# Side-chain swaps in an antibody against a plant cold-shock domain

The target is a CSD (cold-shock domain) protein from green plants: MGENRMTGKVKWFDDQKGYGFISPDDGGDDLFVHQSSIRSEGFRSLADGEEVEYVVESSEGRPKAIEVTGPNGNPFMQDNFS

The starting binder is an antibody Fv: VH: EVQLVESGGGLVKPGGSLKLSCAASGFTFSDYDMSWVRQTPEKRLEWVAMIKKKGNKTYYPDSVKGRFTISRDNAKNTLYLQMSSLRSEDTAMYYCAREGIKFKLEYWGQGTLVTVSS VL: DIQMTQSPASQSASLGESVTITCLASQTVFFLLAWYQQKPGKSPQLLIYAADNLADGVPSRFSGSGSGTKFSFKISSLQAEDFVSYYCQQSYLYPYTFGGGTKLEIK

Predicted starting complex, target first:
């Protein structure tokens, strides 16, 4: 089985607490995302409304988004500027 | 101005069925996930169903799964709860609630009473 | 399911005092915990969401804190209208679950 990447938009992300939720484009359940699952060469953060790709990690209870990237598997639209 | 008004509660015998309604006004109903929450005579609060804003996903605790069905009609701004195989422990005040950002239940209706008794 | 253990079940206090109510979660809920007030004969009303955010229009004498598995709710300088019931609720995992409630009674 190949990697099953999905697309969605960031519903919200709290930079200070390091977590948020992604709304899948297919209209499925909102997915929990922790900053540790964001693929970035710099600060691990997401912007509200940002387009993302991810893998759904099935778990007991609410599903999670892992291996979260920008479109086409690229690092996020936010770069390493501060 | 947000209003949620439940109706359809009443007295029903064990094993019976009942359908609750929640009329929504003062907001764009189709933009919000909706829940049913019940409060038992012992004042315990129990979440019993949730439906996504598009109506494509529903969630239930094990205590009601297979017996209760949440649904919505976005054209009529109405949330429903179909209850079947009712038990005495389903006796409660049933509230509909609007889920906001960060999954807070920020608006609740006044409730409708369901009594399951022989 | 995530069990929410709320304590105390009841509390007596006097006007002007402060009280603290605690909720313990059986596993982490991160910050996804809300506090509700319920007056007799009324539906619950949201006071605090995401552990420490005051809902619109809620007086500043109400506050929340905590993360993970342990959460606190505090009322400073108790007013007569505060002697009602309070509930915590986690919204991290389905099914959403509530604490058993705390009834606050005037001494």
């Amino acid at each position: 089985m190949g990697e099953n990447r999905m697309t969605g938009k960031v519903k919200w992300f709290d930079d200070q607490k390091g977590y948020g939720f992604i709304s899948p484009d297919d209209g499925g359940d909102d997915l929990f995302v922790h900053q540790s699952s964001i693929r970035s060469e710099g600060f691990r953060s997401l912007a509200d409304g940002e387009e993302v790709e991810y893998v759904v990690e099935s778990s007991e209870g609410r599903p999670k988004a892992i291996e979260v990237t920008g479109p086409n598997g690229n690092p996020f639209m936010q770069d390493n500027f501060s | 101005e947000v209003q949620l008004v439940e109706s359809g509660g009443g007295l029903v015998k064990p094993g019976g069925s009942l359908k609750l309604s929640c009329a929504a006004s003062g907001f764009t109903f189709s933009d919000y996930d909706m829940s049913w929450v019940r409060q038992t005579p012992e004042k315990r609060l129990e979440w019993v169903a949730m439906i996504k804003k598009k109506g494509n996903k529903t969630y239930y605790p094990d205590s009601v799964k297979g017996r209760f069905t949440i649904s919505r009609d976005n054209a009529k701004n109405t949330l429903y709860l179909q209850m079947s195989s009712l038990r005495s422990e389903d006796t409660a005040m049933y509230y509909c609630a609007r889920e906001g950002i960060k999954f807070k239940l920020e608006y609740w209706g006044q409730g409708t009473l369901v009594t399951v008794s022989s | 399911d995530i069990q929410m253990t709320q304590s105390p079940a009841s509390q007596s206090a006097s006007l002007g005092e402060s009280v603290t109510i605690t909720c313990l979660a059986s596993q982490t809920v991160f910050f996804l915990l809300a506090w509700y007030q319920q007056k007799p004969g009324k539906s619950p009303q949201l006071l605090i969401y995401a552990a420490d955010n005051l809902a619109d229009g809620v007086p500043s004498r109400f506050s929340g804190s905590g993360s993970g598995t342990k959460f606190s709710f505090k009322i400073s300088s108790l007013q007569a209208e505060d002697f009602v019931s309070y509930y915590c609720q986690q919204s991290y995992l389905y099914p959403y679950t509530f604490g058993g409630g705390t009834k606050l009674e005037i001494k």

The target's site includes aromatic W12, Y19, F21 and F32 on its strands, basic K11, K17 and R62, and acidic D14, D29 and D30. Binder residues are marked HC (heavy chain) or LC (light chain), and all others belong to the target. Numbering runs sequentially along each chain. Every structure here is computed, and every verdict on binding is a prediction from the modelled interface, not a measurement.

## Round 1: LC Y to F at position 94

LC Y94, in CDR-L3, lies against the target's R62. What happens when it loses its hydroxyl?

Predicted affinity increases, making this the running best. LC F94 still lies against R62, so the ring apparently suffices. Elsewhere, HC D33 gains a salt bridge to K11 and HC K102 presses against D14.

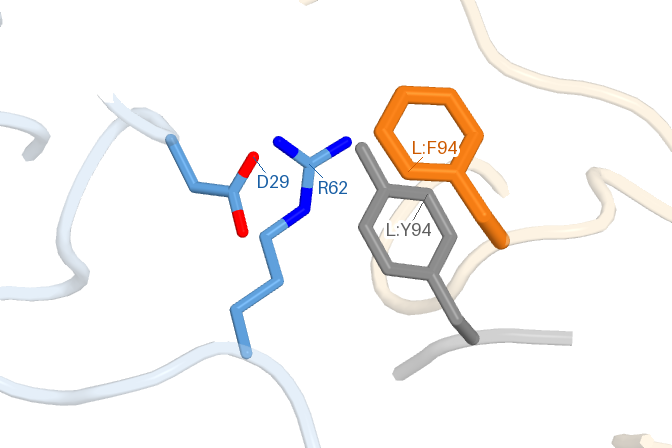
LC Y to F at position 94 beside D29 and R62, with the old side chain gray, the new one orange and target residues blue. Dashes in these pictures mark polar contacts in a single prediction; only those that persist from model to model count as bonds in the text.

## Round 2: LC L to Y at position 93

Next door, LC L93 touches G61 in a target loop. How does an aromatic ring fare here?

It comes out ahead in the prediction and is kept. LC Y93 covers both E60 and G61, and LC Y92 settles against R62. Wider coverage of this loop may outweigh the packing that CDR-H3 loses on D14 and W12.

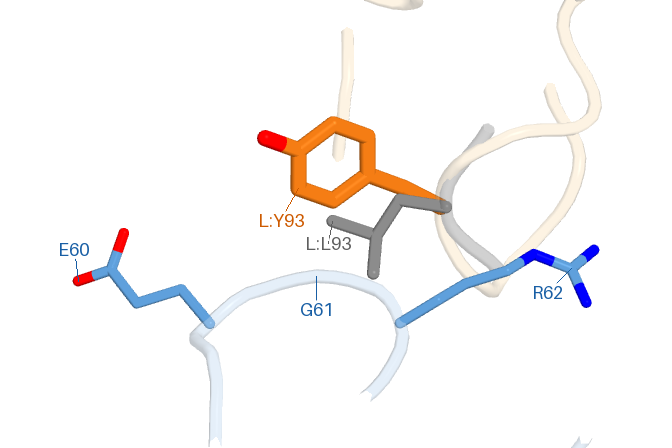
LC L to Y at position 93, with E60, G61 and R62.

## Round 3: LC D to H at position 52 and LC S to D at position 91

LC D52 in CDR-L2 forms a salt bridge with K17, while LC S91 in CDR-L3 makes a backbone hydrogen bond to R62. What does moving the negative charge between them do?

Predicted affinity decreases sharply, and the pair is dropped. No reliable binding arrangement emerges. A lost salt bridge or crowding at LC 91 could be responsible.

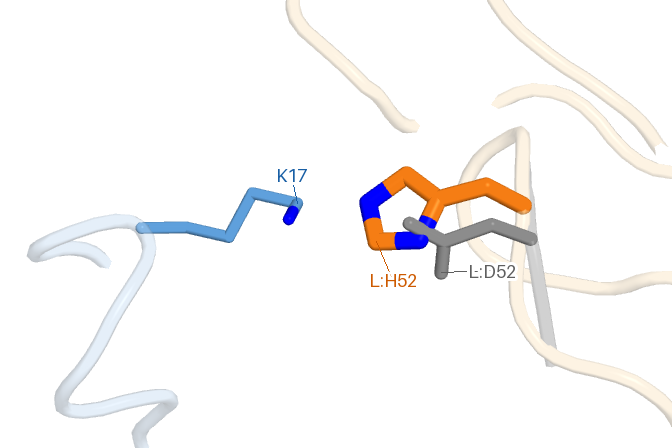
LC D to H at position 52, with K17.

## Round 4: HC D to E at position 33 and LC Y to S at position 93

HC D33 in CDR-H1 pairs with K11 but sits near the like-charged D30. LC Y93 covers E60 and G61. What follows from lengthening one and shrinking the other?

The pair comes out ahead in the prediction, and both stay. HC E33 holds K11 without the close approach to D30, plausibly easing repulsion. LC S93 only grazes its loop, while CDR-H3 regains its packing on D14 and W12. Neither swap can claim the gain alone.

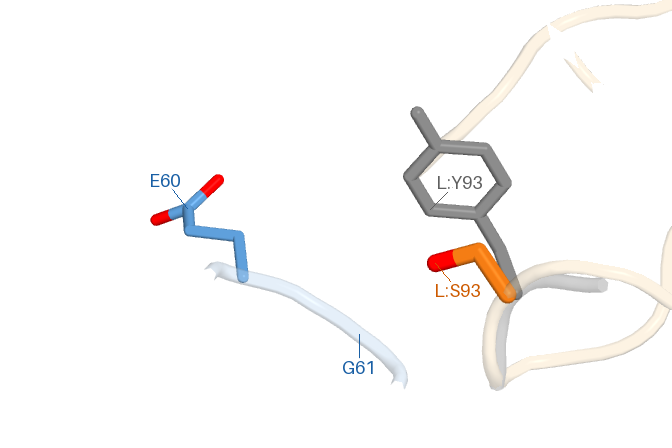
LC Y to S at position 93, with E60 and G61.

## Round 5: LC F to Y at position 31

LC F31 in CDR-L1 rests on K17 and Y19. Does a hydroxyl matter here?

Predicted affinity is essentially unchanged, so the running best stands. LC Y31 keeps both partners, suggesting that the ring does the work. New contacts from LC F30 to Y19 and H34 bring no evident benefit.

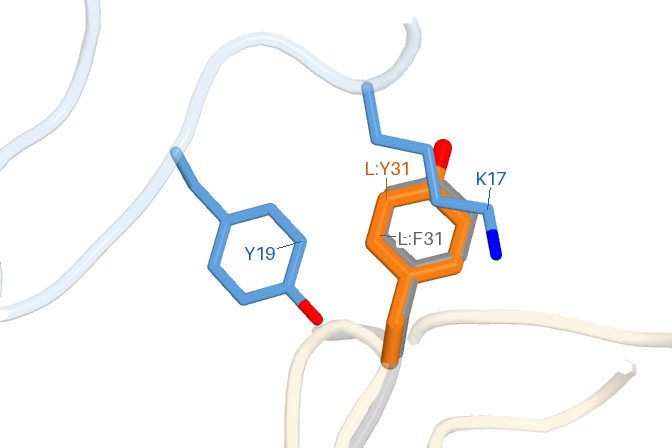
LC F to Y at position 31, with K17 and Y19.

## Round 6: HC K to F at position 102

HC K102 in CDR-H3 lies against W12 and D14, forming a salt bridge with the latter. How does an aromatic compare?

It falls far behind in the prediction and is discarded. The model finds no convincing complex. Lysine offers a flexible hydrocarbon stem to W12 and a charged tip to D14, a combination that a rigid ring probably cannot replace.

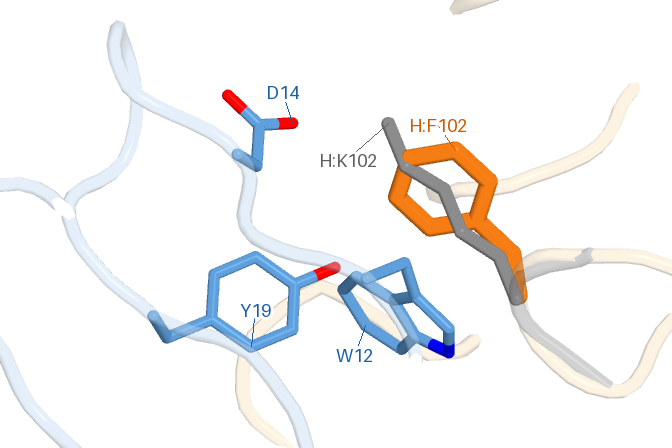
HC K to F at position 102, laid onto the earlier design's pose, with W12, D14 and Y19.

## Round 7: HC K to E at position 104

HC K104, also in CDR-H3, has no lasting contact with the target. Does reversing its charge register?

The prediction stays about level, and the swap is not kept. HC E104 likewise finds no partner. HC I101 gains packing on K11 and a backbone hydrogen bond to W12, while HC K102 and HC F103 each lose a packing contact, so the changes may cancel.

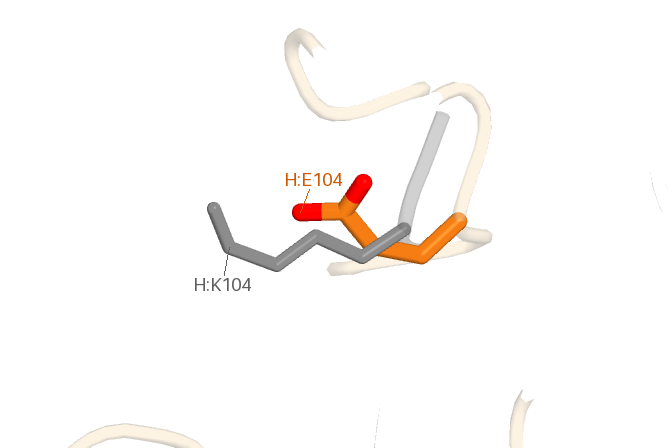
HC K to E at position 104, with no target residue close enough to draw.

## Round 8: LC F to P at position 94

LC F94 lays its ring against R62. What does proline do in its place?

Predicted affinity decreases, so phenylalanine stays. LC P94 scarcely reaches R62, which also loses its contacts with HC F103 and LC S91. An aromatic face, whether tyrosine or phenylalanine, seems to help seat this arginine.

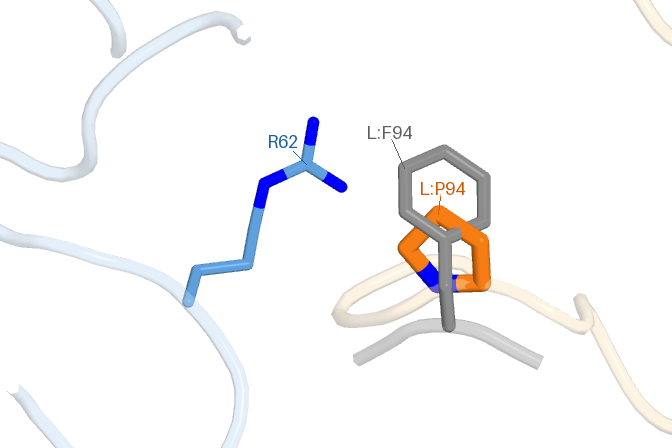
LC F to P at position 94, with R62.

## Round 9: HC K to H at position 102 and LC Y to I at position 96

HC K102 spans W12 and D14, and LC Y96 in CDR-L3 hydrogen-bonds to R62. What if both change?

The variant comes out behind in the prediction and is set aside. HC H102 touches W12 and hydrogen-bonds to Y19 but leaves D14, while LC I96 hardly meets R62. The binder shifts, losing its salt bridges to K11 and D30. Either swap may have removed an anchor.

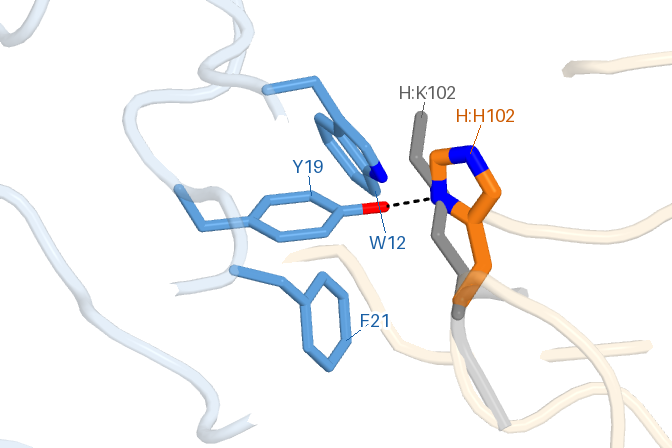
HC K to H at position 102, with the old binder laid onto the new pose, beside W12, Y19 and F21.

## Round 10: HC K to F at position 102 and HC F to Y at position 103

Beside HC K102 and its partners W12 and D14, HC F103 nestles among W12, F21 and R62. How do two new rings fare together?

Predicted affinity decreases steeply, and neither is kept. The complex cannot be placed with confidence. HC F102 did the same alone, so this says little about tyrosine at HC 103.

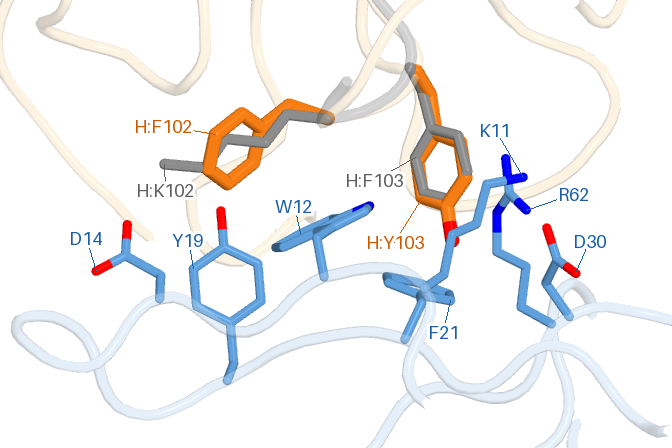
HC K to F at position 102 and F to Y at position 103, laid onto the earlier design's pose, with K11, W12, D14, Y19, F21, D30 and R62.

## Round 11: HC K to L at position 57

HC K57 in CDR-H2 forms a salt bridge with D29. What is that charge worth?

The two designs are roughly even in the prediction, and lysine remains. HC L57 leans on G28 and D29, perhaps making up in packing what it loses in charge.

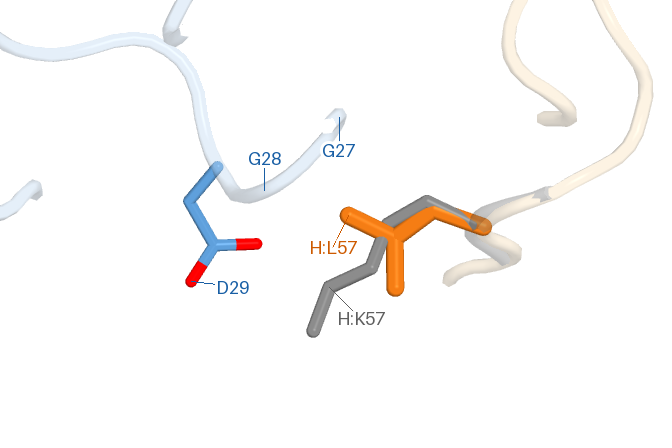
HC K to L at position 57, with G27, G28 and D29.

## Round 12: HC F to L at position 103

HC F103 touches W12, F21 and R62. What changes with a smaller hydrophobic side chain?

Leucine comes out behind in the prediction and is dropped. It reaches only F21, and the bond from LC S91 to R62 disappears. A broad ring is probably needed to span all three partners.

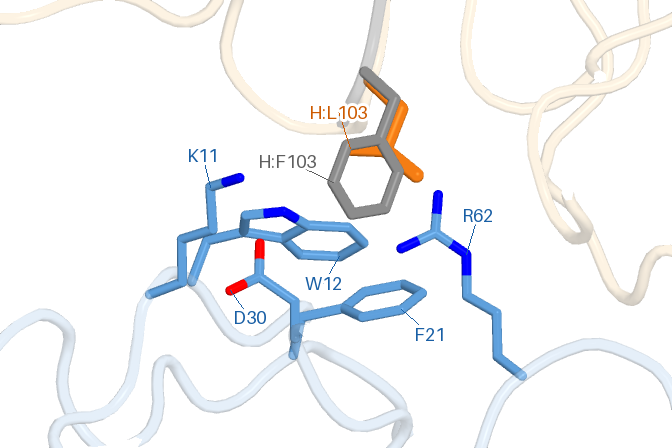
HC F to L at position 103, with K11, W12, F21, D30 and R62.

## Round 13: HC K to Y at position 57 and LC S to Q at position 91

HC K57 pairs with D29, and LC S91 bonds to R62 through the backbone. What do bulkier replacements bring?

Predicted affinity decreases greatly, leaving the running best in place. No dependable pose is found. Since HC 57 tolerated leucine, suspicion leans toward LC 91, though tyrosine is not cleared.

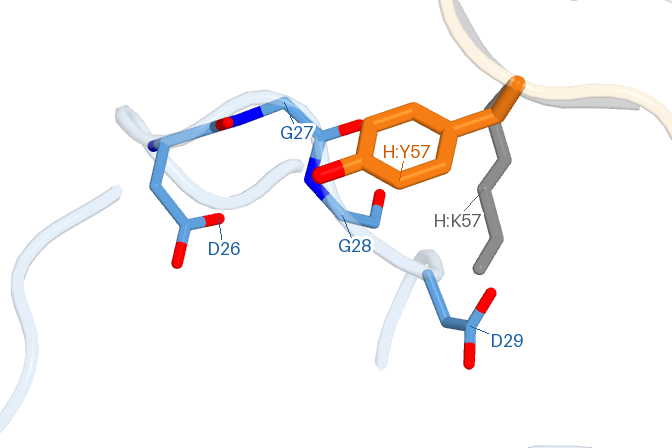
HC K to Y at position 57, laid onto the earlier design's pose, with D26, G27, G28 and D29.

## Round 14: HC E to D at position 33 and LC L to A at position 32

HC E33 pairs with K11, while LC L32 in CDR-L1 sits against W12, Y19 and F21. What does shortening both do?

This pair lands far behind in the prediction and is discarded. Its placement on the target is uncertain. Earlier designs docked with HC D33, so lost packing on the three aromatics is the likelier, though unproven, cause.

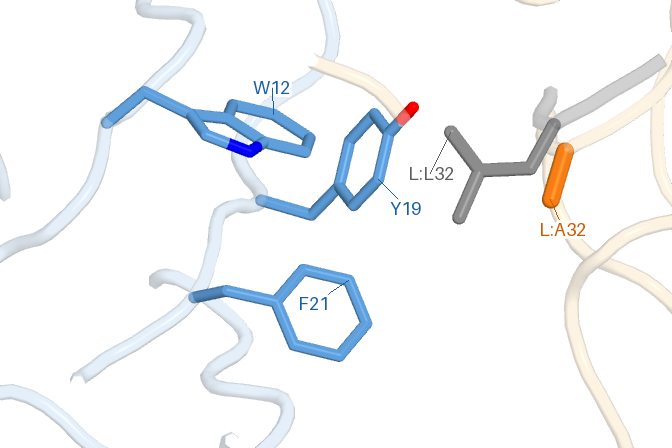
LC L to A at position 32, with W12, Y19 and F21.

## Round 15: HC Y to R at position 59 and HC K to E at position 104

HC Y59 in CDR-H2 hydrogen-bonds to D29, and HC K104 has no steady partner. How do these two charge changes play out?

Predicted affinity increases, and both enter the running best. HC R59 makes a salt bridge with D29, while HC E104 stays out of contact and CDR-H3 rearranges much as in round 7. Because HC E104 alone made little difference, arginine facing the acidic loop probably supplies the gain.

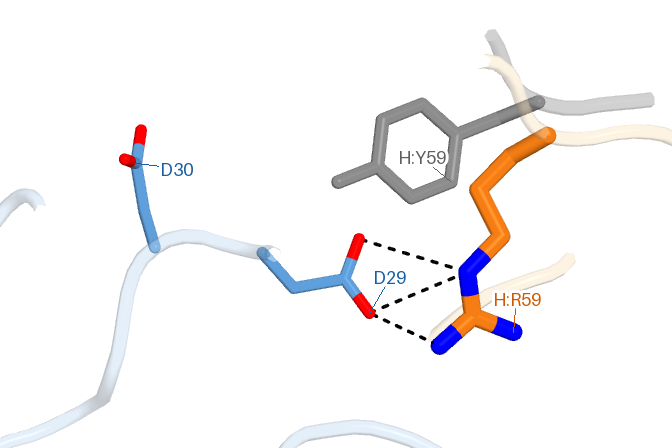
HC Y to R at position 59, with D29 and D30.

## Round 16: LC S to R at position 91

LC S91 makes its backbone hydrogen bond to R62. Does the side chain matter?

Predicted affinity decreases drastically, so serine stays. The model cannot settle on a complex. Aspartate, glutamine and now, on its own, arginine have all accompanied this result. Their charges differ but all exceed serine in size, which suggests limited room.

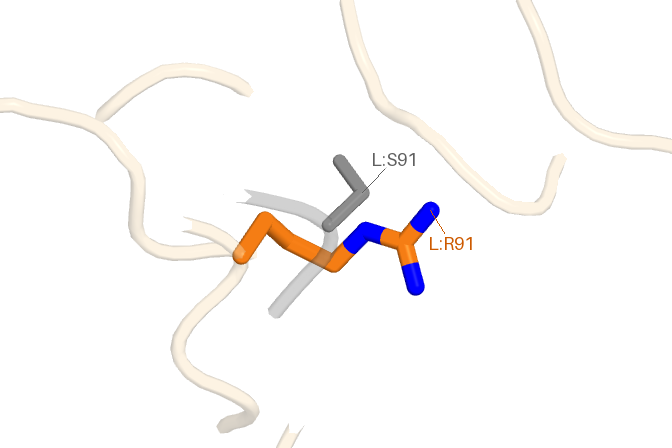
LC S to R at position 91, with no target residue close enough to draw.

## Round 17: LC D to N at position 52

LC D52 pairs with K17. How does its neutral counterpart compare?

Predicted affinity holds about steady, and aspartate is retained. LC N52 hydrogen-bonds to K17, so a polar partner appears sufficient.

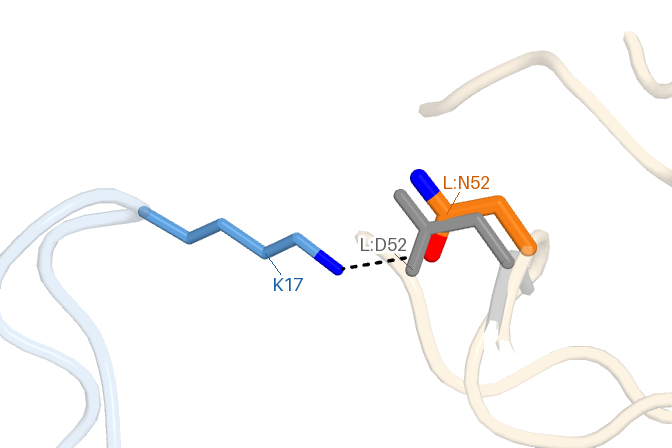
LC D to N at position 52, with K17.

## Round 18: LC L to Q at position 32

LC L32 lies against W12, Y19 and F21. What does a polar side chain do among these rings?

Glutamine comes out ahead in the prediction and is kept. It preserves all three contacts and adds a hydrogen bond to Y19, while LC A50 regains a backbone bond to K17. It probably has enough bulk to pack, with an amide suited to the tyrosine's hydroxyl.

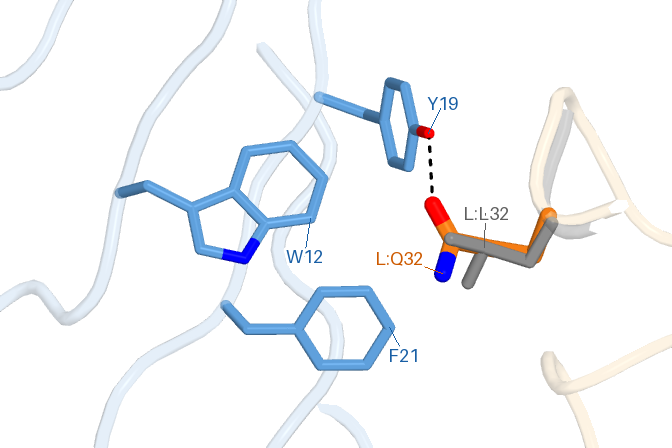
LC L to Q at position 32, with W12, Y19 and F21.

## What this target wants from a binder

The overall best comes from round 18, with a confidently modelled interface and predicted affinity far above the start. It carries HC E33, R59 and E104, and LC Q32, S93 and F94.

Its sequence is: VH: EVQLVESGGGLVKPGGSLKLSCAASGFTFSDYEMSWVRQTPEKRLEWVAMIKKKGNKTRYPDSVKGRFTISRDNAKNTLYLQMSSLRSEDTAMYYCAREGIKFELEYWGQGTLVTVSS VL: DIQMTQSPASQSASLGESVTITCLASQTVFFQLAWYQQKPGKSPQLLIYAADNLADGVPSRFSGSGSGTKFSFKISSLQAEDFVSYYCQQSYSFPYTFGGGTKLEIK

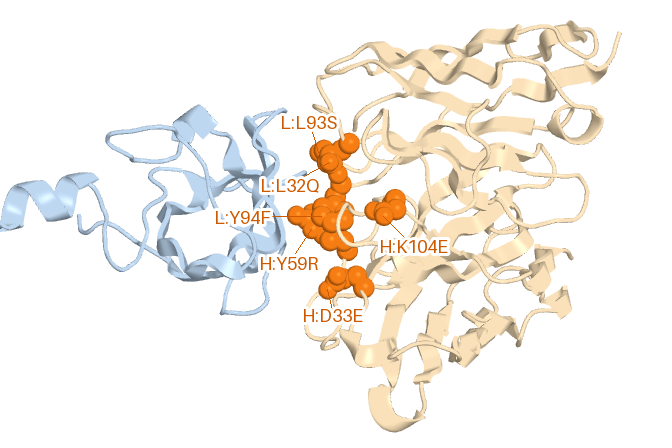
The final complex, with the target pale blue, the binder pale orange and side chains that differ from the start as orange spheres.

On the target's aromatic face, the predictions favor phenylalanine at HC 103, a ring at LC 31, and a side chain at LC 32 that both packs and hydrogen-bonds. Lysine is preferred at HC 102, although the final model retains only its W12 contact, so the D14 salt bridge may not be the whole explanation.

Around R62, they favor an aromatic at LC 94 and a small serine at LC 91, with LC Y92 and Y96 supplying hydrogen bonds. They also favor complementary charges: HC K52 and R59 facing D30 and D29, and HC E33 facing K11. LC 52, LC 93, HC 57 and HC 104 appear more forgiving.

The predictions argue against bulk at LC 91, a ring at HC 102, proline at LC 94, leucine at HC 103 and, less certainly, alanine at LC 32.